# Editing a minibinder against flagellar protein FlgN

The target is the flagellar protein FlgN from Micrococcaceae, possibly just one domain of it.

Target sequence: MGAHELSAALWRQRELLEILRYKLEVEQMLLTAGKNRWITFATREVERVSERLRDEVMACDVLMTALGDEWALTDRPTLRQLAAAAPVGPWTEILSGHLEAITAQTEAIRTLRDANEQFLRSLIRSVQESAAASDSTAAGYDATGLQPMGGTVPTLDRTL

Starting binder sequence: WKFSIDELLKIIEEALKSSKIEEEEEEEEEEEGDDGDSKKITKFLGFIMFLRVARNILLMGDIYRLMSLIGSEEDIEEELERAIEFMEKLVE

Predicted starting complex, target first:
């Protein structure tokens, strides 16, 4: 039955979210301590978990759509909508439990991400201020970092 | 607009893959002292910071896709646009 398959996928997703939370905390600790060698390894681990999480989110989306069809919902339902529309039985409680857990996990990860982003913005500003103070050394930036407009534009053009 | 944001995230992911292959060897250098640290350290830090900002945008996209799936009402597009603008400014 689709509800059992969805619940199993949601448990896997919750496990990945906890792993991701842990990996982000490790990355933040290493970044704060200036452990450049280990920061790269930590970043790769976050990327690997994020890729797995993306796959599981897509799998849940498919299962949720199929379950929504079974329960006579006409749109691509959210988990909130499925928990509210569940027939009499255990699935309202089970799906609501998943919803609550994933909501809390997502908020924790978002908080960690925001803190990491604030730290990165502060670090970048400090590097830019140092470069501006000595400004005569900035003219020949390579493709690896802070650059005048001439160096890495092709990559950013693809992001737009 | 979801298609456009997904396309941008895919482009960023491809760019990260290219840069990661090209620069893997240089990450092994430890800048712990007096071996000509000003220019080499600045280039390495700039590259690493760019990779982290790009990765944070991809993670942000994954998180906001999940928030949409569970029924969160957060503004996914606005925050992604601000993060992408920040990345663009980083290379200017």
């Amino acid at each position: 039955m689709g509800a059992h398959e969805l619940s199993a996928a949601l448990w896997r997703q919750r496990e990945l979210l906890e792993i991701l939370r842990y990996k982000l905390e490790v990355e933040q600790m290493l970044l704060t301590a200036g452990k450049n060698r280990w920061i790269t390894f930590a970043t790769r681990e976050v990327e690997r978990v994020s890729e797995r999480l993306r796959d599981e989110v897509m799998a849940c989306d498919v299962l949720m759509t199929a379950l929504g069809d079974e329960w006579a919902l006409t749109d691509r339902p959210t988990l909130r909508q499925l928990a509210a529309a569940a027939p009499v039985g255990p699935w309202t409680e089970i799906l609501s439990g998943h919803l609550e857990a994933i909501t809390a996990q997502t908020e924790a990860i978002r908080t960690l991400r925001d803190a990491n982003e604030q730290f990165l913005r502060s670090l970048i500003r400090s590097v830019q201020e140092s470069a501006a103070a000595s400004d005569s050394t900035a003219a020949g930036y390579d493709a690896t970092g802070l650059q005048p407009m001439g160096g890495t534009v092709p990559t950013l053009d693809r992001t737009l | 607009w979801k298609f456009s944001i997904d396309e941008l995230l895919k482009i960023i992911e491809e760019a990260l893959k290219s840069s990661k292959i090209e620069e893997e060897e240089e990450e092994e250098e430890e800048e712990e002292g007096d071996d000509g640290d000003s220019k080499k350290i600045t280039k390495f830090l700039g590259f690493i910071m760019f990779l982290r900002v790009a990765r944070n945008i991809l993670l942000m996209g994954d998180i906001y896709r999940l928030m949409s799936l569970i029924g969160s009402e957060e503004d996914i597009e606005e925050e992604l646009e601000r993060a992408i603008e920040f990345m663009e400014k980083l290379v200017e």

Every structure and binding outcome here is a computational prediction, with nothing measured in the lab.

## Variant 1: L8->M, M60->Q, G71->S and E79->L

Together, the binder edits L8->M, M60->Q, G71->S and E79->L are predicted to impair binding severely. In the starting design, M60 on helix 2 rests against target R113, and E79 on helix 3 forms a salt bridge with target R110. Binder G71 only grazes the target, and L8 has no lasting contact.

The variant cannot be placed reliably on FlgN, so its contacts are unknown. Leucine cannot keep the salt bridge, but any of the edits could be responsible. The starting design remains the current lead.

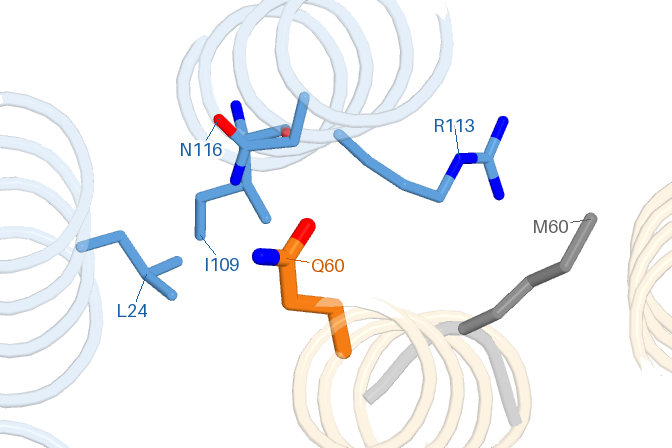
Binder edit M60->Q, with the old side chain in gray, the new one in orange, and target L24, I109, R113 and N116 in blue. Dashes in these pictures mark polar contacts in a single prediction; a bond that most other predictions lack is treated as absent in the text.

## Variant 2: K43->N, G46->P and I70->K

Predicted affinity decreases with K43->N, G46->P and I70->K. Of these binder positions, only I70 has steady contacts: it nestles among target L79, L99, I102 and T103, and its backbone hydrogen-bonds to that of target R80.

No dependable complex emerges. Lysine would bring a charge into a largely hydrophobic pocket, and proline could disrupt helix 2, so there are at least two plausible causes.

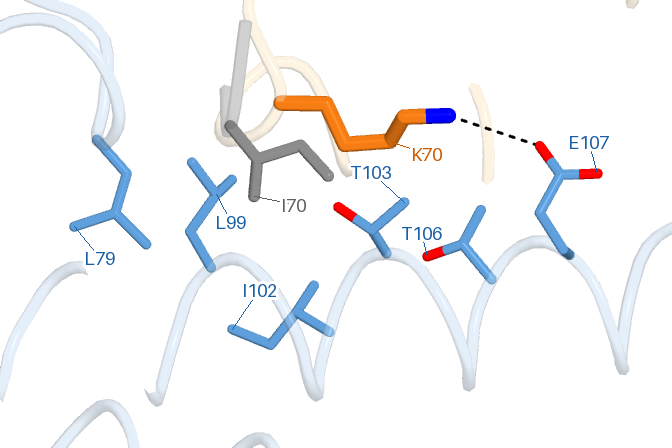
Binder edit I70->K among target L79, L99, I102 and T103.

## Variant 3: L59->S

On its own, L59->S sharply decreases predicted affinity. Binder L59, on helix 2, lies against target L20, L24 and R113. With serine there, the binder's placement becomes uncertain. A small polar side chain probably cannot cover the target's leucines, which suggests that this hydrophobic contact is an anchor.

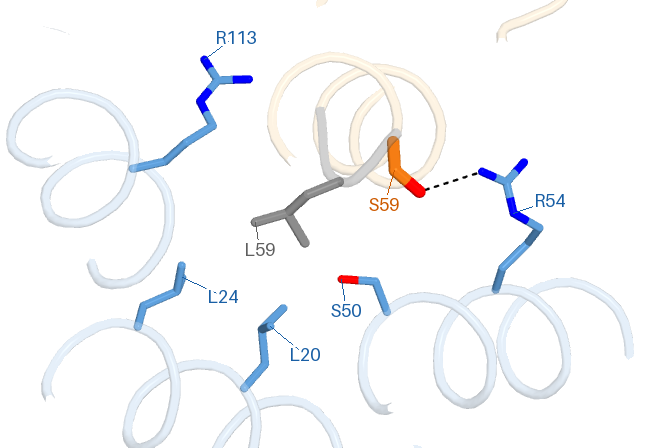
Binder edit L59->S beside target L20, L24, S50, R54 and R113.

## Variant 4: E13->R, Y64->E, F86->Q and L90->H

The combination of E13->R, Y64->E, F86->Q and L90->H is predicted to impair binding. In the current lead, E13 pairs with target R54, though it also sits near the like charge of target E51. On binder helix 3, F86 contacts target R121 and I124, and L90 also meets I124. Binder Y64 has no steady partner.

The new contacts cannot be assigned. Reversing a charge beside target R54 may hurt, as may offering polar groups to target I124.

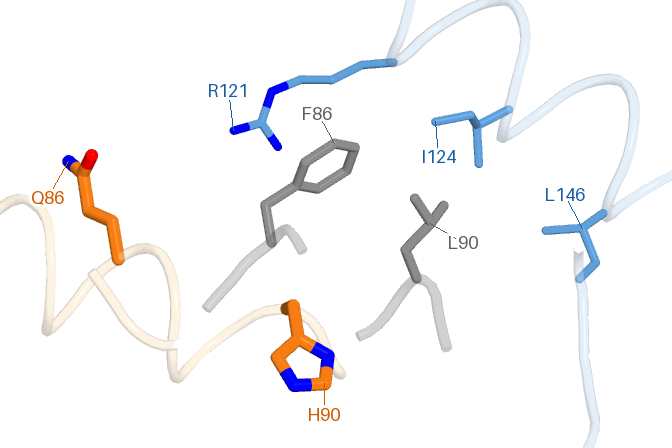
Binder edits F86->Q and L90->H near target R121, I124 and L146, with the variant overlaid on the earlier design's pose.

## Variant 5: L59->A, E79->N, F86->Q and E88->V

With L59->A, E79->N, F86->Q and E88->V, predicted affinity decreases steeply. The bound arrangement is again uncertain. Alanine shortens the side chain facing target L20 and L24, asparagine removes the charge paired with target R110, and glutamine replaces the ring beside target I124. Binder E88 has no regular contact to lose. Variant 3 makes position 59 a likely contributor, though it is not isolated here.

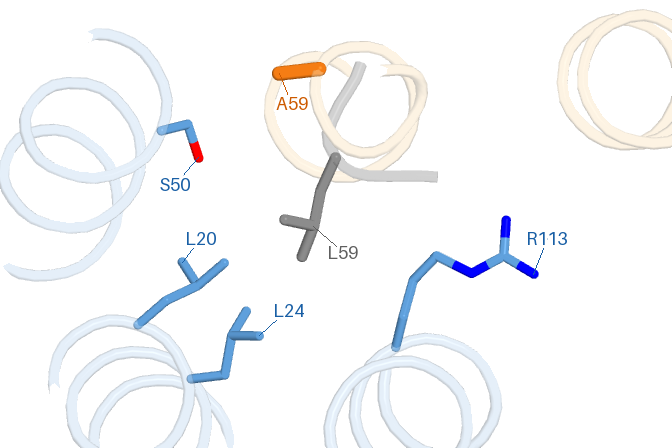
Binder edit L59->A with target L20, L24, S50 and R113.

## Variant 6: F86->Y

The single edit F86->Y is predicted to improve binding greatly. Tyrosine keeps the contact with target R121 but gives up the one with target I124. Elsewhere, binder L69 and I70 no longer press against target D61 and L79, respectively.

These losses do not explain the gain. A hydroxyl may suit the charged surroundings, but no new hydrogen bond appears. This variant becomes the current lead.

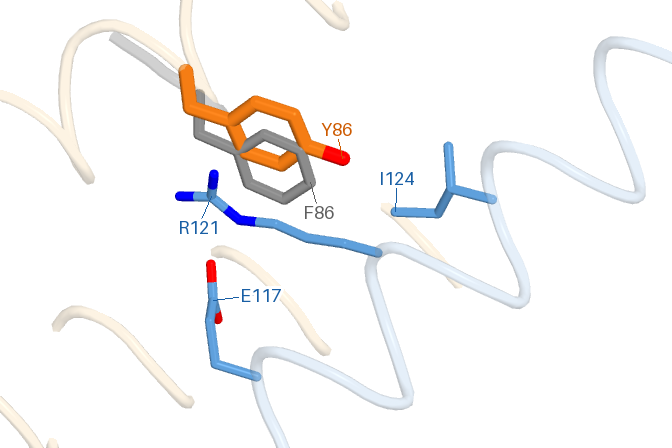
Binder edit F86->Y next to target E117, R121 and I124.

## Variant 7: L66->Y

A large decrease in predicted affinity follows L66->Y. In the current lead, L66 on helix 2 fits between target L17, V57 and T106, whereas the tyrosine variant has no trustworthy placement. The ring is probably too bulky for this space, or its hydroxyl too costly to bury.

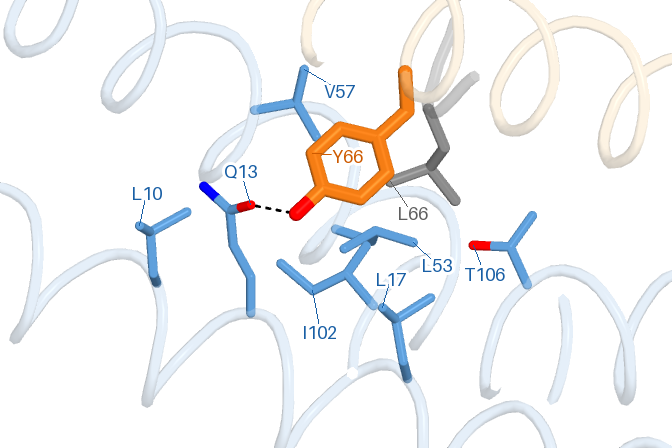
Binder edit L66->Y amid target residues including L17, V57, I102 and T106.

## Variant 8: M49->D

M49->D is predicted to impair binding. The methionine, on binder helix 2, covers target L123 and I124, while aspartate reaches only I124. The binder shifts: among other changes, its L45 gains contact with target V127 and its L90 leaves target I124. A short, charged side chain seems a poor match for this hydrophobic patch.

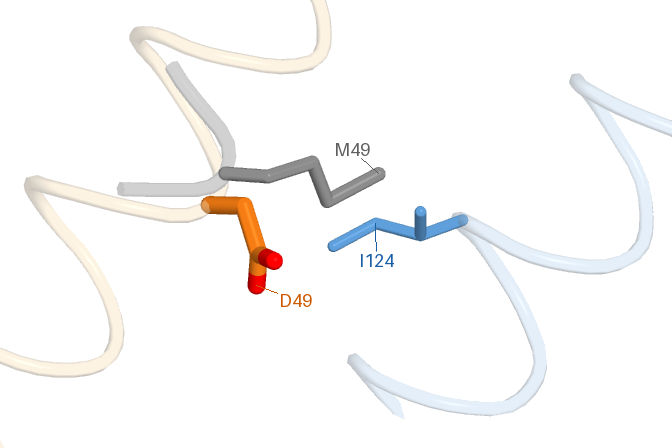
Binder edit M49->D beside target I124, with the old binder overlaid on the new pose.

## Variant 9: M49->S, L59->I, D62->E and A83->G

Predicted affinity decreases sharply with M49->S, L59->I, D62->E and A83->G. Binder S49 loses target L123, and I59 keeps target L24 but trades R113 for V46. Binder E62 preserves the salt bridge to target R54, while position 83 still only brushes target R121.

The binder also moves on the target. Lost hydrophobic cover, a different branch shape at 59 and a flexible glycine in helix 3 could each contribute.

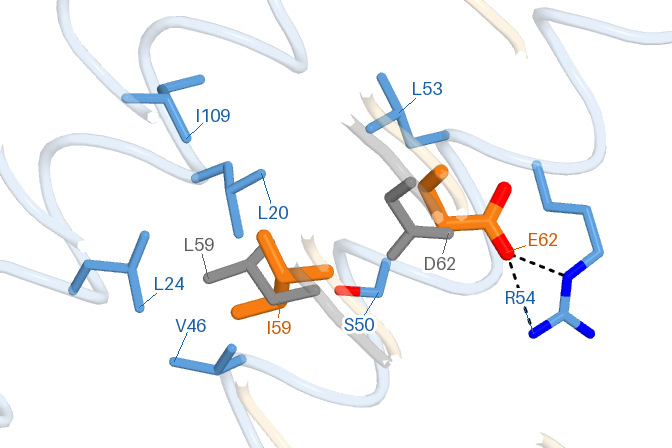
Binder edits L59->I and D62->E with target residues including L20, L24, V46 and R54.

## Variant 10: I12->V, G46->F and M49->L

Combining I12->V, G46->F and M49->L increases predicted affinity. Binder L49 retains both target L123 and I124, unlike aspartate or serine. The new F46 lightly touches target I124 and Q128, and binder position 12 has no steady contact before or after.

The contacts change too little to identify a cause, although replacing a glycine may steady helix 2. All three edits join Y86 in the current lead.

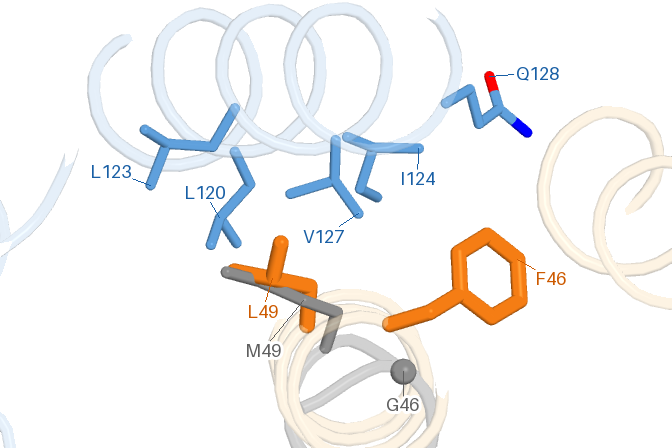
Binder edits M49->L and G46->F along target L120, L123, I124, V127 and Q128.

## Variant 11: R52->K

R52->K is predicted to impair binding severely. Binder R52, on helix 2, lies against target I39 and L120. Lysine keeps both contacts and adds a hydrogen bond to target T43, while binder E74 ends up near the like charge of target E107.

The contacts do not readily explain so large a loss. Arginine's longer reach or flat head group may matter, since positive charge alone is not enough.

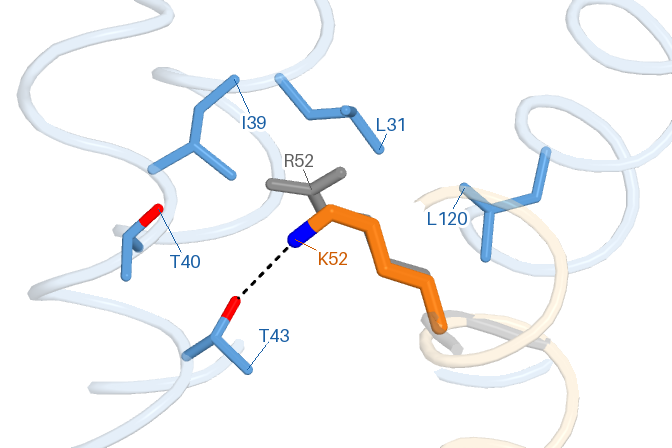
Binder edit R52->K among target L31, I39, T40, T43 and L120.

## Variant 12: R52->F, M60->D, E74->Y and E79->W

The set R52->F, M60->D, E74->Y and E79->W greatly decreases predicted affinity. Binder F52 leaves target I39 and contacts E27, L31, N116 and L120, while binder D60 gains a salt bridge to target R113. The rings at 74 and 79 touch target R110 but cannot replace the glutamates' charge pairing.

The binder shifts, and its L49, L59 and I63 lose target L123, L24 and I109, respectively. The new contacts apparently fail to offset these losses.

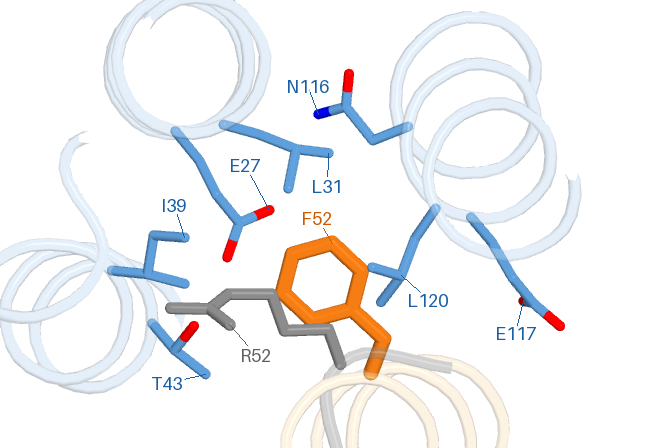
Binder edit R52->F with target residues including E27, L31, I39, N116 and L120.

## Variant 13: L66->V, L69->M and Y86->L

Predicted affinity is essentially unchanged by L66->V, L69->M and Y86->L. Binder V66 loses target L17 and only skims its neighbors. M69 keeps target M64 while exchanging V57 for Q13 and C60, and L86 touches target I124 as well as R121.

Each edit may be tolerated, or gains and losses may cancel. None is carried forward.

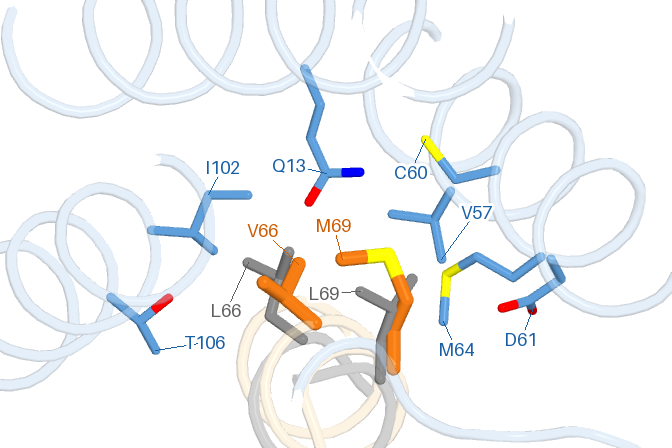
Binder edits L69->M and L66->V near target residues including Q13, V57, C60 and M64.

## Variant 14: T42->D, L51->A, M60->L and L69->K

T42->D, L51->A, M60->L and L69->K are together predicted to improve binding. Binder position 69 trades hydrophobic contacts with target V57 and M64 for a salt bridge to D61, keeping its backbone hydrogen bond with target L79. Binder L60 still rests on target R113, D42 stays peripheral, and A51 has no steady contact. Binder L66 also picks up target I102.

The salt bridge is a plausible source of the gain, but it is not tested alone. All four edits enter the current lead.

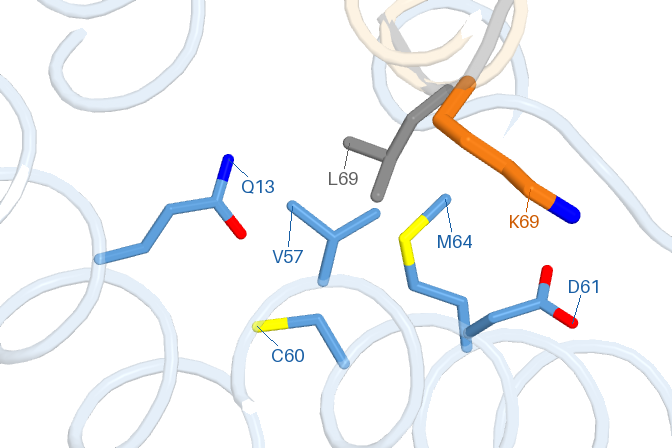
Binder edit L69->K beside target Q13, V57, C60, D61 and M64.

## Variant 15: I5->M, R55->V and E74->Y

With I5->M, R55->V and E74->Y, predicted affinity decreases. Binder V55 touches target T43, V46 and E47 but loses arginine's salt bridge to E47. Likewise, binder Y74 leans on target R110 without pairing charges. Position 5 of the binder has no steady contact either way. The missing salt bridges are the likeliest cause, and the current lead stands.

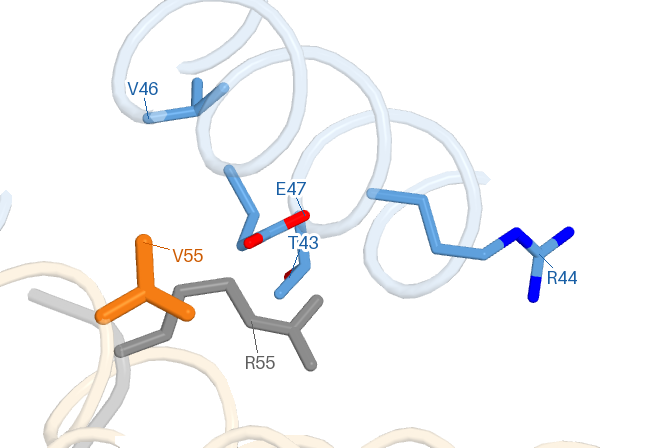
Binder edit R55->V against target T43, R44, V46 and E47.

## The final design

The best design overall is variant 14, with far higher predicted affinity than the start. It carries I12->V, T42->D, G46->F, M49->L, L51->A, M60->L, L69->K and F86->Y.

Final binder sequence: WKFSIDELLKIVEEALKSSKIEEEEEEEEEEEGDDGDSKKIDKFLFFILFARVARNILLLGDIYRLMSKIGSEEDIEEELERAIEYMEKLVE

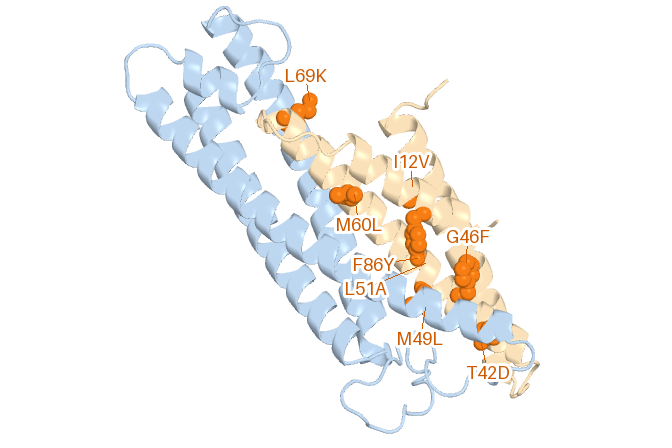
The final complex, with the target in pale blue, the binder in pale orange, and side chains that differ from the start as orange spheres.

## What FlgN wants from a binder

The predictions favor an interface carried by binder helix 2, with aliphatic side chains on the target's hydrophobic patches. Binder L49 covers target L123 and I124, L59 meets target L24, L66 sits by target L17 and I102, and I70 occupies the pocket around target L79 and L99.

Around that core, they favor complementary charges: binder R55 with target E47, D62 with target R54, K69 with target D61, and E74 and E79 with target R110. Single edits strongly favor arginine over lysine at binder position 52 and tyrosine over phenylalanine at 86, though the contacts leave both preferences unexplained.

The clearest things to avoid in the binder are serine at 59, tyrosine at 66, aspartate at 49 and lysine at 52. With less certainty, because the edits come in groups, the predictions also disfavor lysine at 70 and uncharged replacements for the salt-bridging residues at 55, 74 and 79.